A binder at this site on Phage Tail Protein X, from Acidaminococcaceae, has to cover hydrophobic side chains while also accommodating the charged groups and exposed strand backbone that lie among them.

Target: MAKTYYTIQGDMWDGIAKKLYDDESGVNALLEVNQQYADIVVFPAGIILDVPDYEKPTPTSLLPPWRR

Starting antibody Fv: VH: QVQLVESGGGVVRPGRSLRLSCAASGFTFSSSNMNWVRQAPGKGLEWVAYIEAVLGLKYYRDSVKGRFTISRDDSKNTLYLQMNSLRTEDTAVYYCARDLIIQTEPLFKTLIMDVWGLGTTVTVSS VL: DIVMTQSPLSLSVTPGEPASISCRSSQSPQETLVFINRDWYLQKPGHSPQLLIYLISDRFSGVPDRFSGSGSGTEYTLKISRVEAEDVGVYYCMQRVGQLITFGQGTKLEIK

The two are predicted to dock like this:
Amino acid sequence: MAKTYYTIQGDMWDGIAKKLYDDESGVNALLEVNQQYADIVVFPAGIILDVPDYEKPTPTSLLPPWRR
Amino acid sequence: QVQLVESGGGVVRPGRSLRLSCAASGFTFSSSNMNWVRQAPGKGLEWVAYIEAVLGLKYYRDSVKGRFTISRDDSKNTLYLQMNSLRTEDTAVYYCARDLIIQTEPLFKTLIMDVWGLGTTVTVSS
Amino acid sequence: DIVMTQSPLSLSVTPGEPASISCRSSQSPQETLVFINRDWYLQKPGHSPQLLIYLISDRFSGVPDRFSGSGSGTEYTLKISRVEAEDVGVYYCMQRVGQLITFGQGTKLEIK
């Protein structure tokens, strides 16, 4: 279920993704729906970000076929 | 007490301009996103514009883009709507409304328009 | 363009009877990754709008428990379990998706 996140002072995209998804690779999902803020490097407090559903890549690509 | 009071409405001919004001009191205006919503006579509610508190980003309905400018002066606790090139279809009561932030979960929040002004009337007629 | 369609557009209800208003969004939740905020507002005659329900089903402070909201997918519903005289007015659904706020066309509720 998609949600919204309120930034705190000093937030950065990768730290936010780690906080929300436990996966810094979620940055791309966040950027896809928050393009209006794409140029922010260090966030001020109080920016409202849309938080899309994000699924960590399934580790099956790292498993032998018989363990899938 | 939280209060929003609109002013600046009037009767004007098409092509003219008006500036609406919304005076805010009873809350921290500088932290609140703000909206303009209008209602034509006998018609429903129509969102017009929104201004973000922190970065001041502005968003408009398509039909007013390029003609209307939303702005705010946090030192005066006042929201503005500059309306240029007015058309008869802009005739409406104009309300300002604040967004209140509601926490839903530890990291997540949502917005509601909890306080509305009483409105100011704009009539555009030839 | 996103269209919010309310049904019915007009209701005439005997006091004490239930009322139900539905709202359908032209935008499927499965077609967007962004949060969809869905609210209900009441505009009583001669007054500015007031919030009743937010997040589909949460009653705003001071709203009587005879008002309830439900819904999933593209459709959501406001119900009044027992209509009272003070409930007359126009009910609007509202959706916020990304940067866009859209109201339904309104449903006028009257007392028979």
């Amino acid at each position: 279920m998609a949600k919204t996140y309120y930034t705190i002072q000093g937030d950065m995209w990768d730290g936010i993704a780690k906080k929300l998804y436990d996966d810094e690779s979620g940055v791309n999902a966040l950027l896809e729906v928050n393009q209006q803020y794409a140029d922010i490097v260090v966030f001020p407090a109080g920016i409202i970000l849309d938080v899309p559903d994000y699924e960590k890549p399934t580790p099956t690509s790292l498993l032998p076929p018989w363990r899938r | 007490q939280v209060q929003l009071v609109e002013s600046g409405g009037g009767v004007v001919r098409p092509g003219r301009s008006l500036r609406l004001s919304c005076a805010a009191s009873g809350f921290t205006f500088s932290s609140s996103n703000m909206n303009w919503v209008r209602q034509a006579p006998g018609k429903g509610l129509e969102w017009v514009a929104y201004i973000e508190a922190v970065l001041g980003l502005k968003y408009y309905r398509d039909s007013v883009k390029g003609r209307f400018t939303i702005s705010r002066d946090d030192s005066k606790n006042t929201l503005y709507l500059q309306m240029n090139s007015l058309r008869t279809e802009d005739t409406a009561v104009y309300y300002c409304a604040r967004d209140l932030i509601i926490q839903t979960e530890p990291l997540f929040k949502t917005l509601i328009m909890d306080v509305w002004g009483l409105g100011t009337t704009v009539t555009v007629s030839s | 363009d996103i269209v919010m369609t309310q049904s019915p557009l007009s209701l005439s209800v005997t006091p004490g009877e239930p009322a139900s208003i539905s709202c359908r969004s032209s935008q499927s939740p499965q077609e967007t990754l962004v949060f969809i905020n869905r609210d209900w507002y009441l505009q009583k005659p001669g007054h500015s709008p007031q919030l009743l329900i937010y997040l589909i089903s949460d009653r705003f402070s001071g709203v009587p428990d005879r008002f309830s909201g439900s819904g999933s997918g593209t459709e959501y519903t406001l119900k009044i379990s027992r209509v009272e005289a003070e409930d007359v007015g126009v009910y609007y659904c509202m959706q916020r998706v990304g940067q866009l706020i859209t109201f339904g066309q309104g449903t006028k509720l009257e007392i028979k």

All structures and binding outcomes here are model predictions, so experiments could show something different. H: and L: mark the binder's heavy and light chains, and target residues have no prefix. Numbering is sequential along each chain.

## Variant 1

The binder with H:tyrosine 59 to phenylalanine and L:phenylalanine 35 to tyrosine should bind less avidly than the start, which remains the running best. H:Tyr59 only grazes Gln36 and Tyr37, while L:Phe35 rests against Ala2, Lys3 and Thr4. The variant cannot be placed reliably, so the effect of each hydroxyl change is unclear.

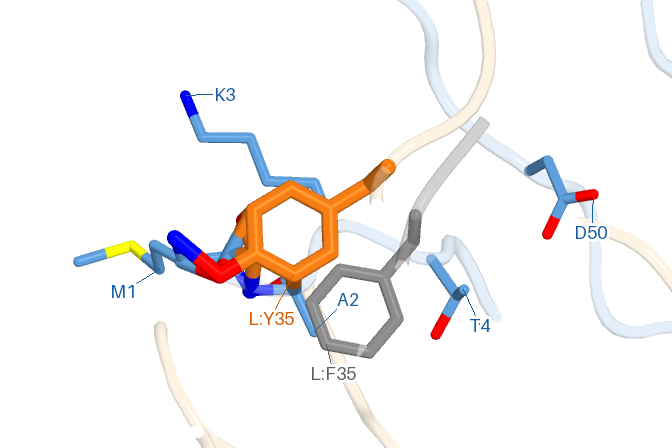
L:phenylalanine 35 (gray) to tyrosine (orange), with target residues Ala2, Lys3, Thr4 and Asp50 in blue. Dashes in these pictures mark polar contacts in a single prediction; the description keeps to bonds found in a majority of the models.

## Variant 2

Pairing L:phenylalanine 35 to tyrosine with L:glycine 98 to asparagine is predicted to reduce binding. L:Gly98 lies just within reach of Asp50, but the new contacts are uncertain. Suspicion falls on L:Tyr35, common to both rejected variants, though neither isolates it.

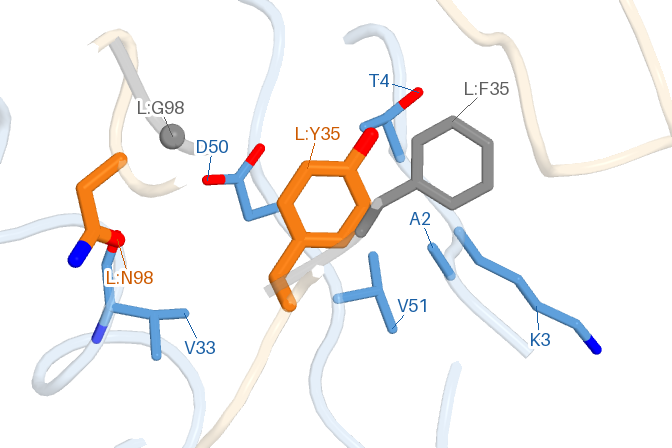
L:phenylalanine 35 to tyrosine and L:glycine 98 to asparagine, with Ala2, Lys3, Thr4 and Asp50.

## Variant 3

L:leucine 33 to histidine makes for a worse predicted binder and is dropped. The leucine makes a hydrophobic contact with the target's Val33. A polar imidazole may suit that surface less well, although there is no dependable structure to check.

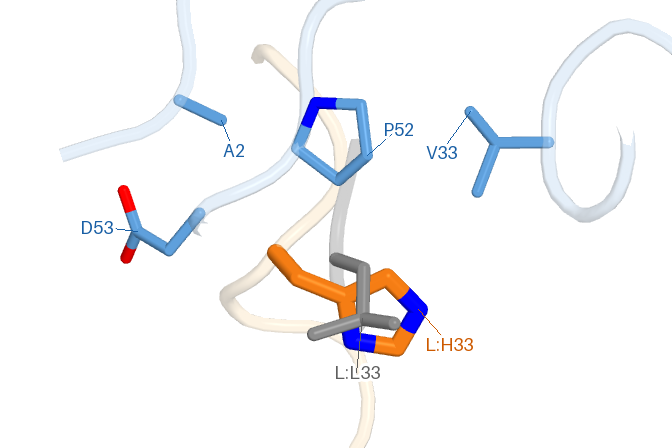
L:leucine 33 to histidine, with target Val33, Pro52 and Asp53.

## Variant 4

Computationally, the binder carrying L:valine 34 to tyrosine and L:phenylalanine 35 to alanine compares favorably with the running best, and replaces it. L:Tyr34 keeps the valine's contacts with Val33 and Asp50. L:Ala35 gives up Thr4, still touches Ala2 and Lys3, and adds a backbone hydrogen bond to Asp50, while L:Leu33 gains Glu32. Shifting the bulky ring one position may let CDR-L1 settle more closely.

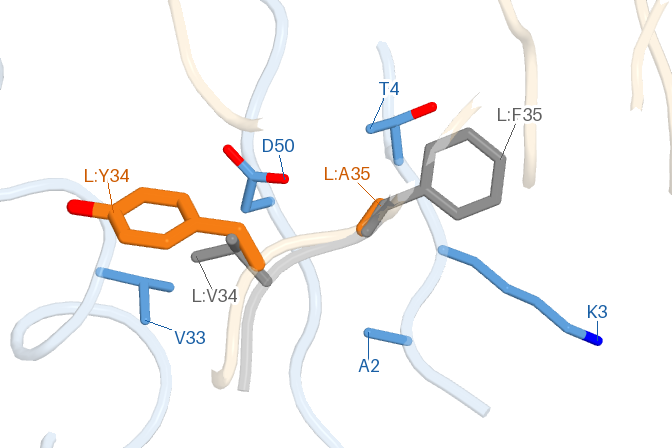
L:valine 34 to tyrosine and L:phenylalanine 35 to alanine, with Ala2, Lys3, Val33 and Asp50.

## Variant 5

Incorporating H:phenylalanine 108 to methionine and H:threonine 110 to serine is expected to reduce affinity sharply, and neither is kept. H:Phe108 nestles among Lys3, Thr4, Leu20 and Val51, whereas H:Thr110 only brushes Thr4. Losing the ring seems the likelier cause, but the variant's pose is unresolved.

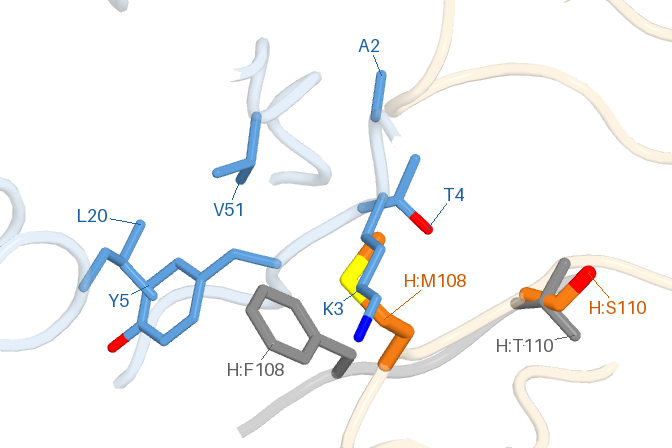
H:phenylalanine 108 to methionine and H:threonine 110 to serine, overlaid on the earlier design's pose, with Lys3, Thr4, Leu20 and Val51.

## Variant 6

The binder with H:leucine 111 to glutamine, L:glutamine 99 to arginine and L:leucine 100 to arginine should bind far more avidly, and all three carry forward. L:Gln99 scarcely reaches Gln36, but L:Arg99 forms a salt bridge with Asp50 and hydrogen bonds to Tyr37 and the Ile48 backbone. H:Gln111 lies against Ile48 like the leucine, and neither residue at L:100 makes a lasting target contact. The long, positive L:Arg99 is a plausible source of the gain, though it is not tested alone.

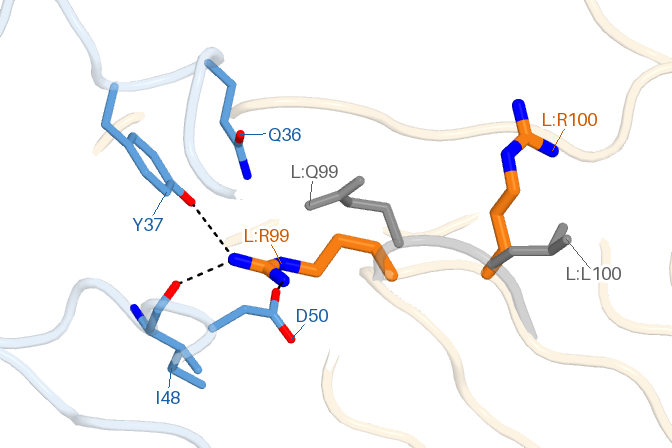
L:glutamine 99 and L:leucine 100, each to arginine, with Gln36, Tyr37, Ile48 and Asp50.

## Variant 7

H:lysine 109 to valine is predicted to enhance binding and joins the running best. Both residues touch Tyr6 and hydrogen-bond to Thr4 through their backbone, so the contacts do not explain the gain. Valine's preference for extended backbone may steady this strand-like pairing.

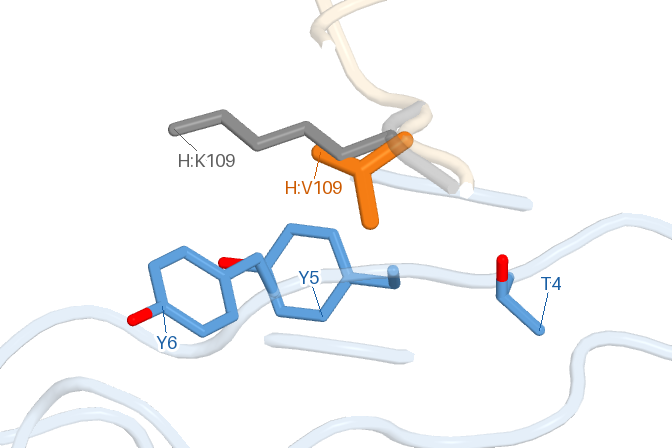
H:lysine 109 to valine, with Thr4, Tyr5 and Tyr6.

## Variant 8

H:glutamate 52 to serine makes for a worse modelled binder, so the glutamate stays. It leans on Tyr37 and hydrogen-bonds to it, and serine appears too short to do either. The backbone bond from L:Ala35 to Asp50 also disappears.

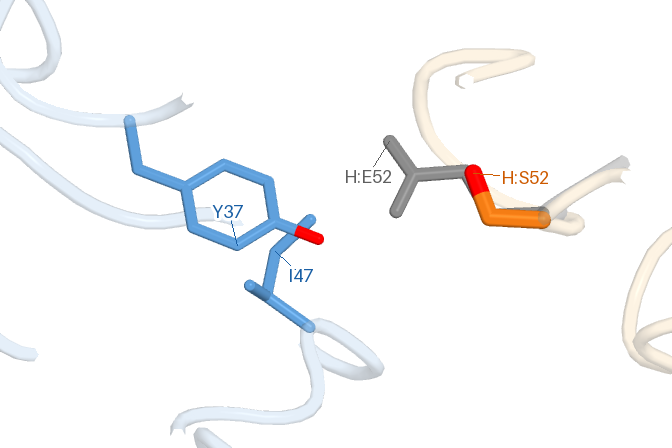
H:glutamate 52 to serine, with Tyr37 and Ile47.

## Variant 9

Computationally, the binder carrying L:alanine 35 to glutamine binds comparably to the running best, which stands. Glutamine keeps the Ala2 and Lys3 contacts and trades the backbone bond to Asp50 for a hydrogen bond to Thr4. H:Val109 gains packing against Thr4 but loses one bond to it, and H:Glu105 loses packing against Lys3. These exchanges may roughly cancel.

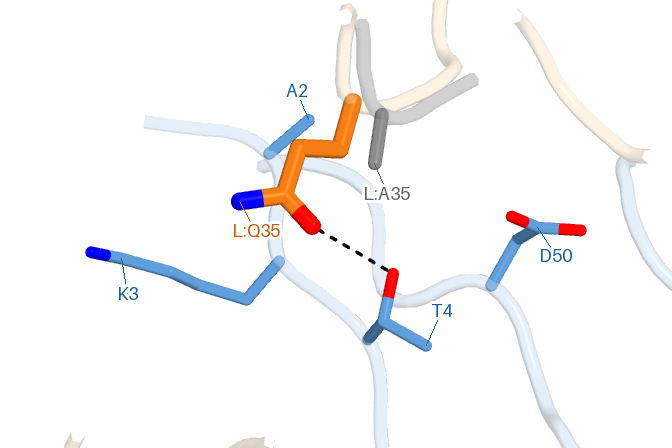
L:alanine 35 to glutamine, with Ala2, Lys3, Thr4 and Asp50.

## Variant 10

Incorporating H:isoleucine 101 to methionine, H:leucine 107 to tyrosine and L:arginine 99 to leucine is expected to reduce affinity, and none is kept. H:Met101 retains Tyr6 and Ile48, and H:Tyr107 adds Tyr5 to the Lys19 and Leu20 contacts. The nonpolar L:Leu99 loses the Asp50 salt bridge and the Ile48 backbone bond, which is probably the main cost.

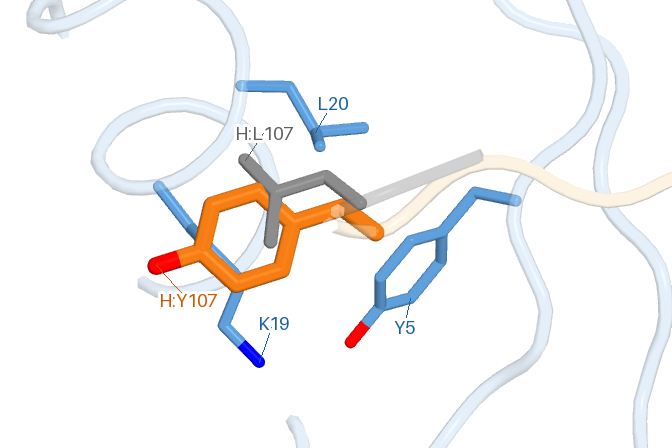
H:leucine 107 to tyrosine, with Tyr5, Lys19 and Leu20.

## Variant 11

The binder with H:leucine 57 to tyrosine, H:valine 109 to asparagine and L:arginine 99 to glutamate should bind less avidly, and is set aside. H:Tyr57 and H:Asn109 keep the old contacts and add hydrogen bonds to the Gln36 backbone and Thr4, respectively. These apparently cannot offset L:Glu99, which forfeits the arginine's bonds and carries the same charge as Asp50.

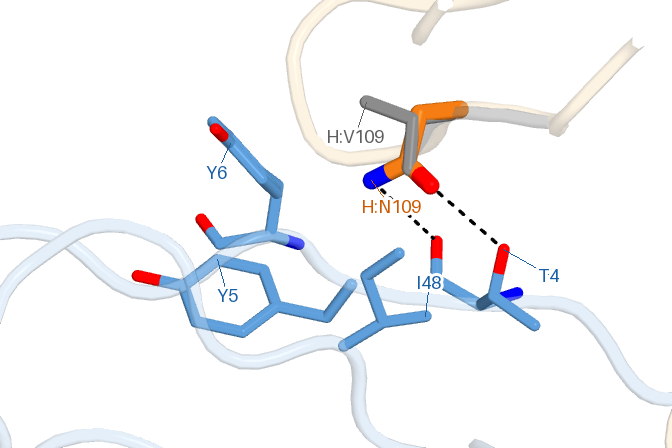
H:valine 109 to asparagine, with Thr4, Tyr6 and Ile48.

## Variant 12

Together, H:glutamate 52 to methionine, H:glutamine 111 to proline and L:tyrosine 34 to valine are predicted to reduce binding greatly, and are dropped. H:Met52 touches Ile47 instead of bonding to Tyr37, and H:Pro111 lets go of Ile48. L:Val34 still meets Val33 and Asp50, but L:Leu33 loses Glu32, L:Ala35 loses Ala2 and H:Leu57 loses Gln36. The damage may be cumulative.

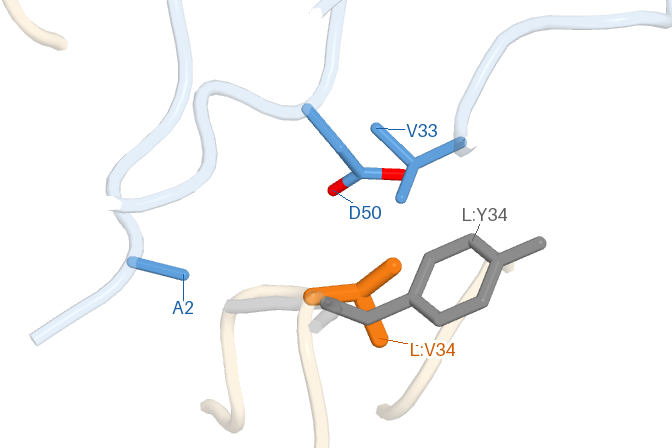
L:tyrosine 34 to valine, with Ala2, Val33 and Asp50.

## Variant 13

H:leucine 107 to phenylalanine, H:phenylalanine 108 to serine and L:arginine 99 to serine make for a much worse predicted binder, which is rejected. H:Phe107 exchanges Leu20 for Tyr5 and a backbone bond with Tyr6. H:Ser108 bonds to the Thr4 backbone but leaves Lys3, Leu20 and Val51, and H:Val109 loses its backbone pairing with Thr4. L:Ser99 holds neither Ile48 nor Asp50. The new bonds seem a poor return for the lost hydrophobic packing and salt bridge.

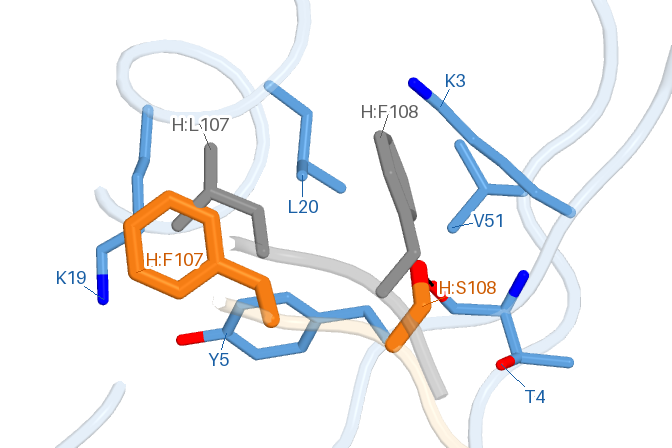
H:leucine 107 to phenylalanine and H:phenylalanine 108 to serine, with Thr4, Tyr5, Leu20 and Val51.

## Variant 14

Computationally, the binder carrying H:tyrosine 59 to proline and H:valine 109 to phenylalanine compares unfavorably with the running best, which stands. H:Pro59 loses the faint contacts with Gln36 and Tyr37. H:Phe109 adds Tyr5 but keeps only the backbone-to-backbone bond with Thr4, and H:Leu55 gains Ile40. Proline may distort its strand, or the larger ring may strain the Thr4 pairing.

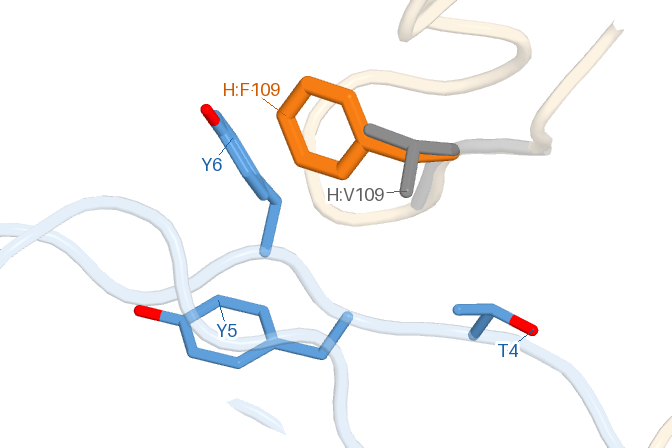
H:valine 109 to phenylalanine, with Thr4, Tyr5 and Tyr6.

## Variant 15

Incorporating H:leucine 57 to aspartate, H:glutamate 105 to aspartate and H:phenylalanine 108 to tyrosine is expected to leave affinity about the same, and none is adopted. H:Asp57 swaps packing against Gln36 and Tyr37 for a hydrogen bond to Tyr37, while the shorter H:Asp105 loses the Lys3 salt bridge. H:Tyr108 preserves the Lys3, Leu20 and Val51 contacts, suggesting that either ring fits.

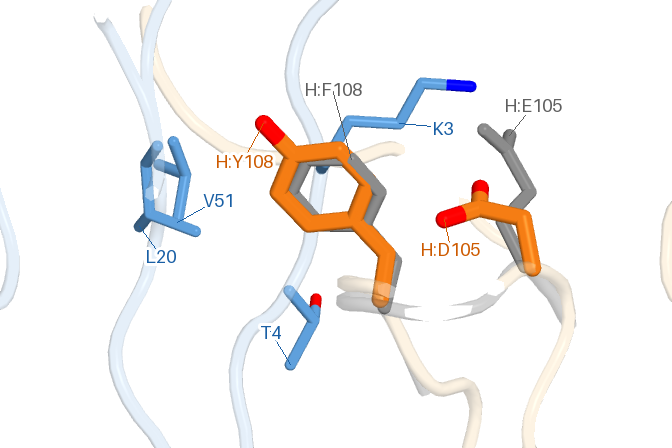
H:phenylalanine 108 to tyrosine and H:glutamate 105 to aspartate, with Lys3, Leu20 and Val51.

## Variant 16

H:isoleucine 101 to methionine with L:tyrosine 34 to aspartate is predicted to reduce binding and is not kept. H:Met101 again retains Tyr6 and Ile48. L:Asp34 gives up the tyrosine's packing and puts a negative charge beside Asp50, making repulsion a likely cause. Losses elsewhere include the L:Ala35 bond to Asp50.

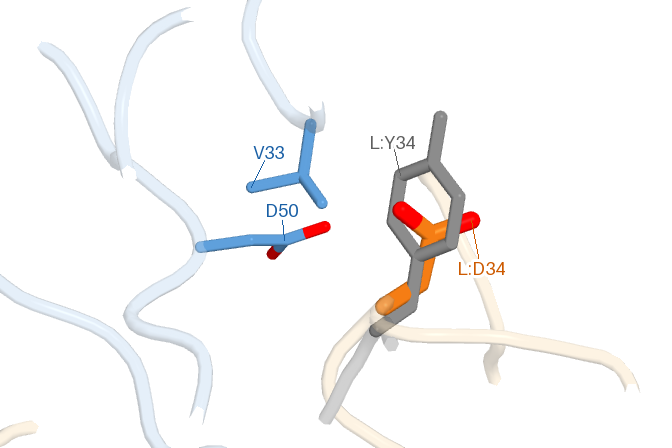
L:tyrosine 34 to aspartate, with Val33 and Asp50.

## Overall best

Variant 7 is the overall best, with a confidently modelled interface and far better predicted binding than the start. It carries H:Val109, H:Gln111, L:Tyr34, L:Ala35, L:Arg99 and L:Arg100.

Final design: VH: QVQLVESGGGVVRPGRSLRLSCAASGFTFSSSNMNWVRQAPGKGLEWVAYIEAVLGLKYYRDSVKGRFTISRDDSKNTLYLQMNSLRTEDTAVYYCARDLIIQTEPLFVTQIMDVWGLGTTVTVSS VL: DIVMTQSPLSLSVTPGEPASISCRSSQSPQETLYAINRDWYLQKPGHSPQLLIYLISDRFSGVPDRFSGSGSGTEYTLKISRVEAEDVGVYYCMQRVGRRITFGQGTKLEIK

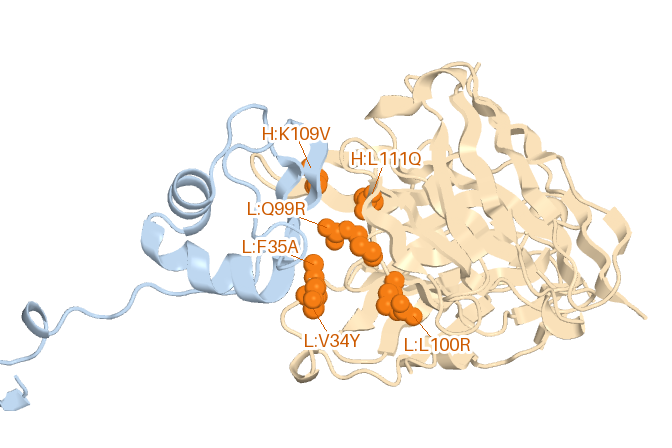
The final complex, with the target pale blue, the binder pale orange and side chains that differ from the start as orange spheres.

## What the target wants

The predictions favor an aromatic ring at H:108 against Leu20 and Val51, beside a valine at H:109 whose backbone pairs with Thr4. They also favor glutamate at H:52 to bond with Tyr37, and arginine at L:99 to engage Asp50 and the Ile48 backbone. In CDR-L1, they prefer tyrosine at L:34 with alanine or glutamine at L:35, and leucine over histidine at L:33. The evidence for H:108, L:34 and L:99 comes only from combined mutations.

The predictions argue against placing negative charge near Asp50, removing the H:108 ring, or shortening H:52 to serine. Extra hydrogen bonds elsewhere should not be expected to make up for losing these central contacts.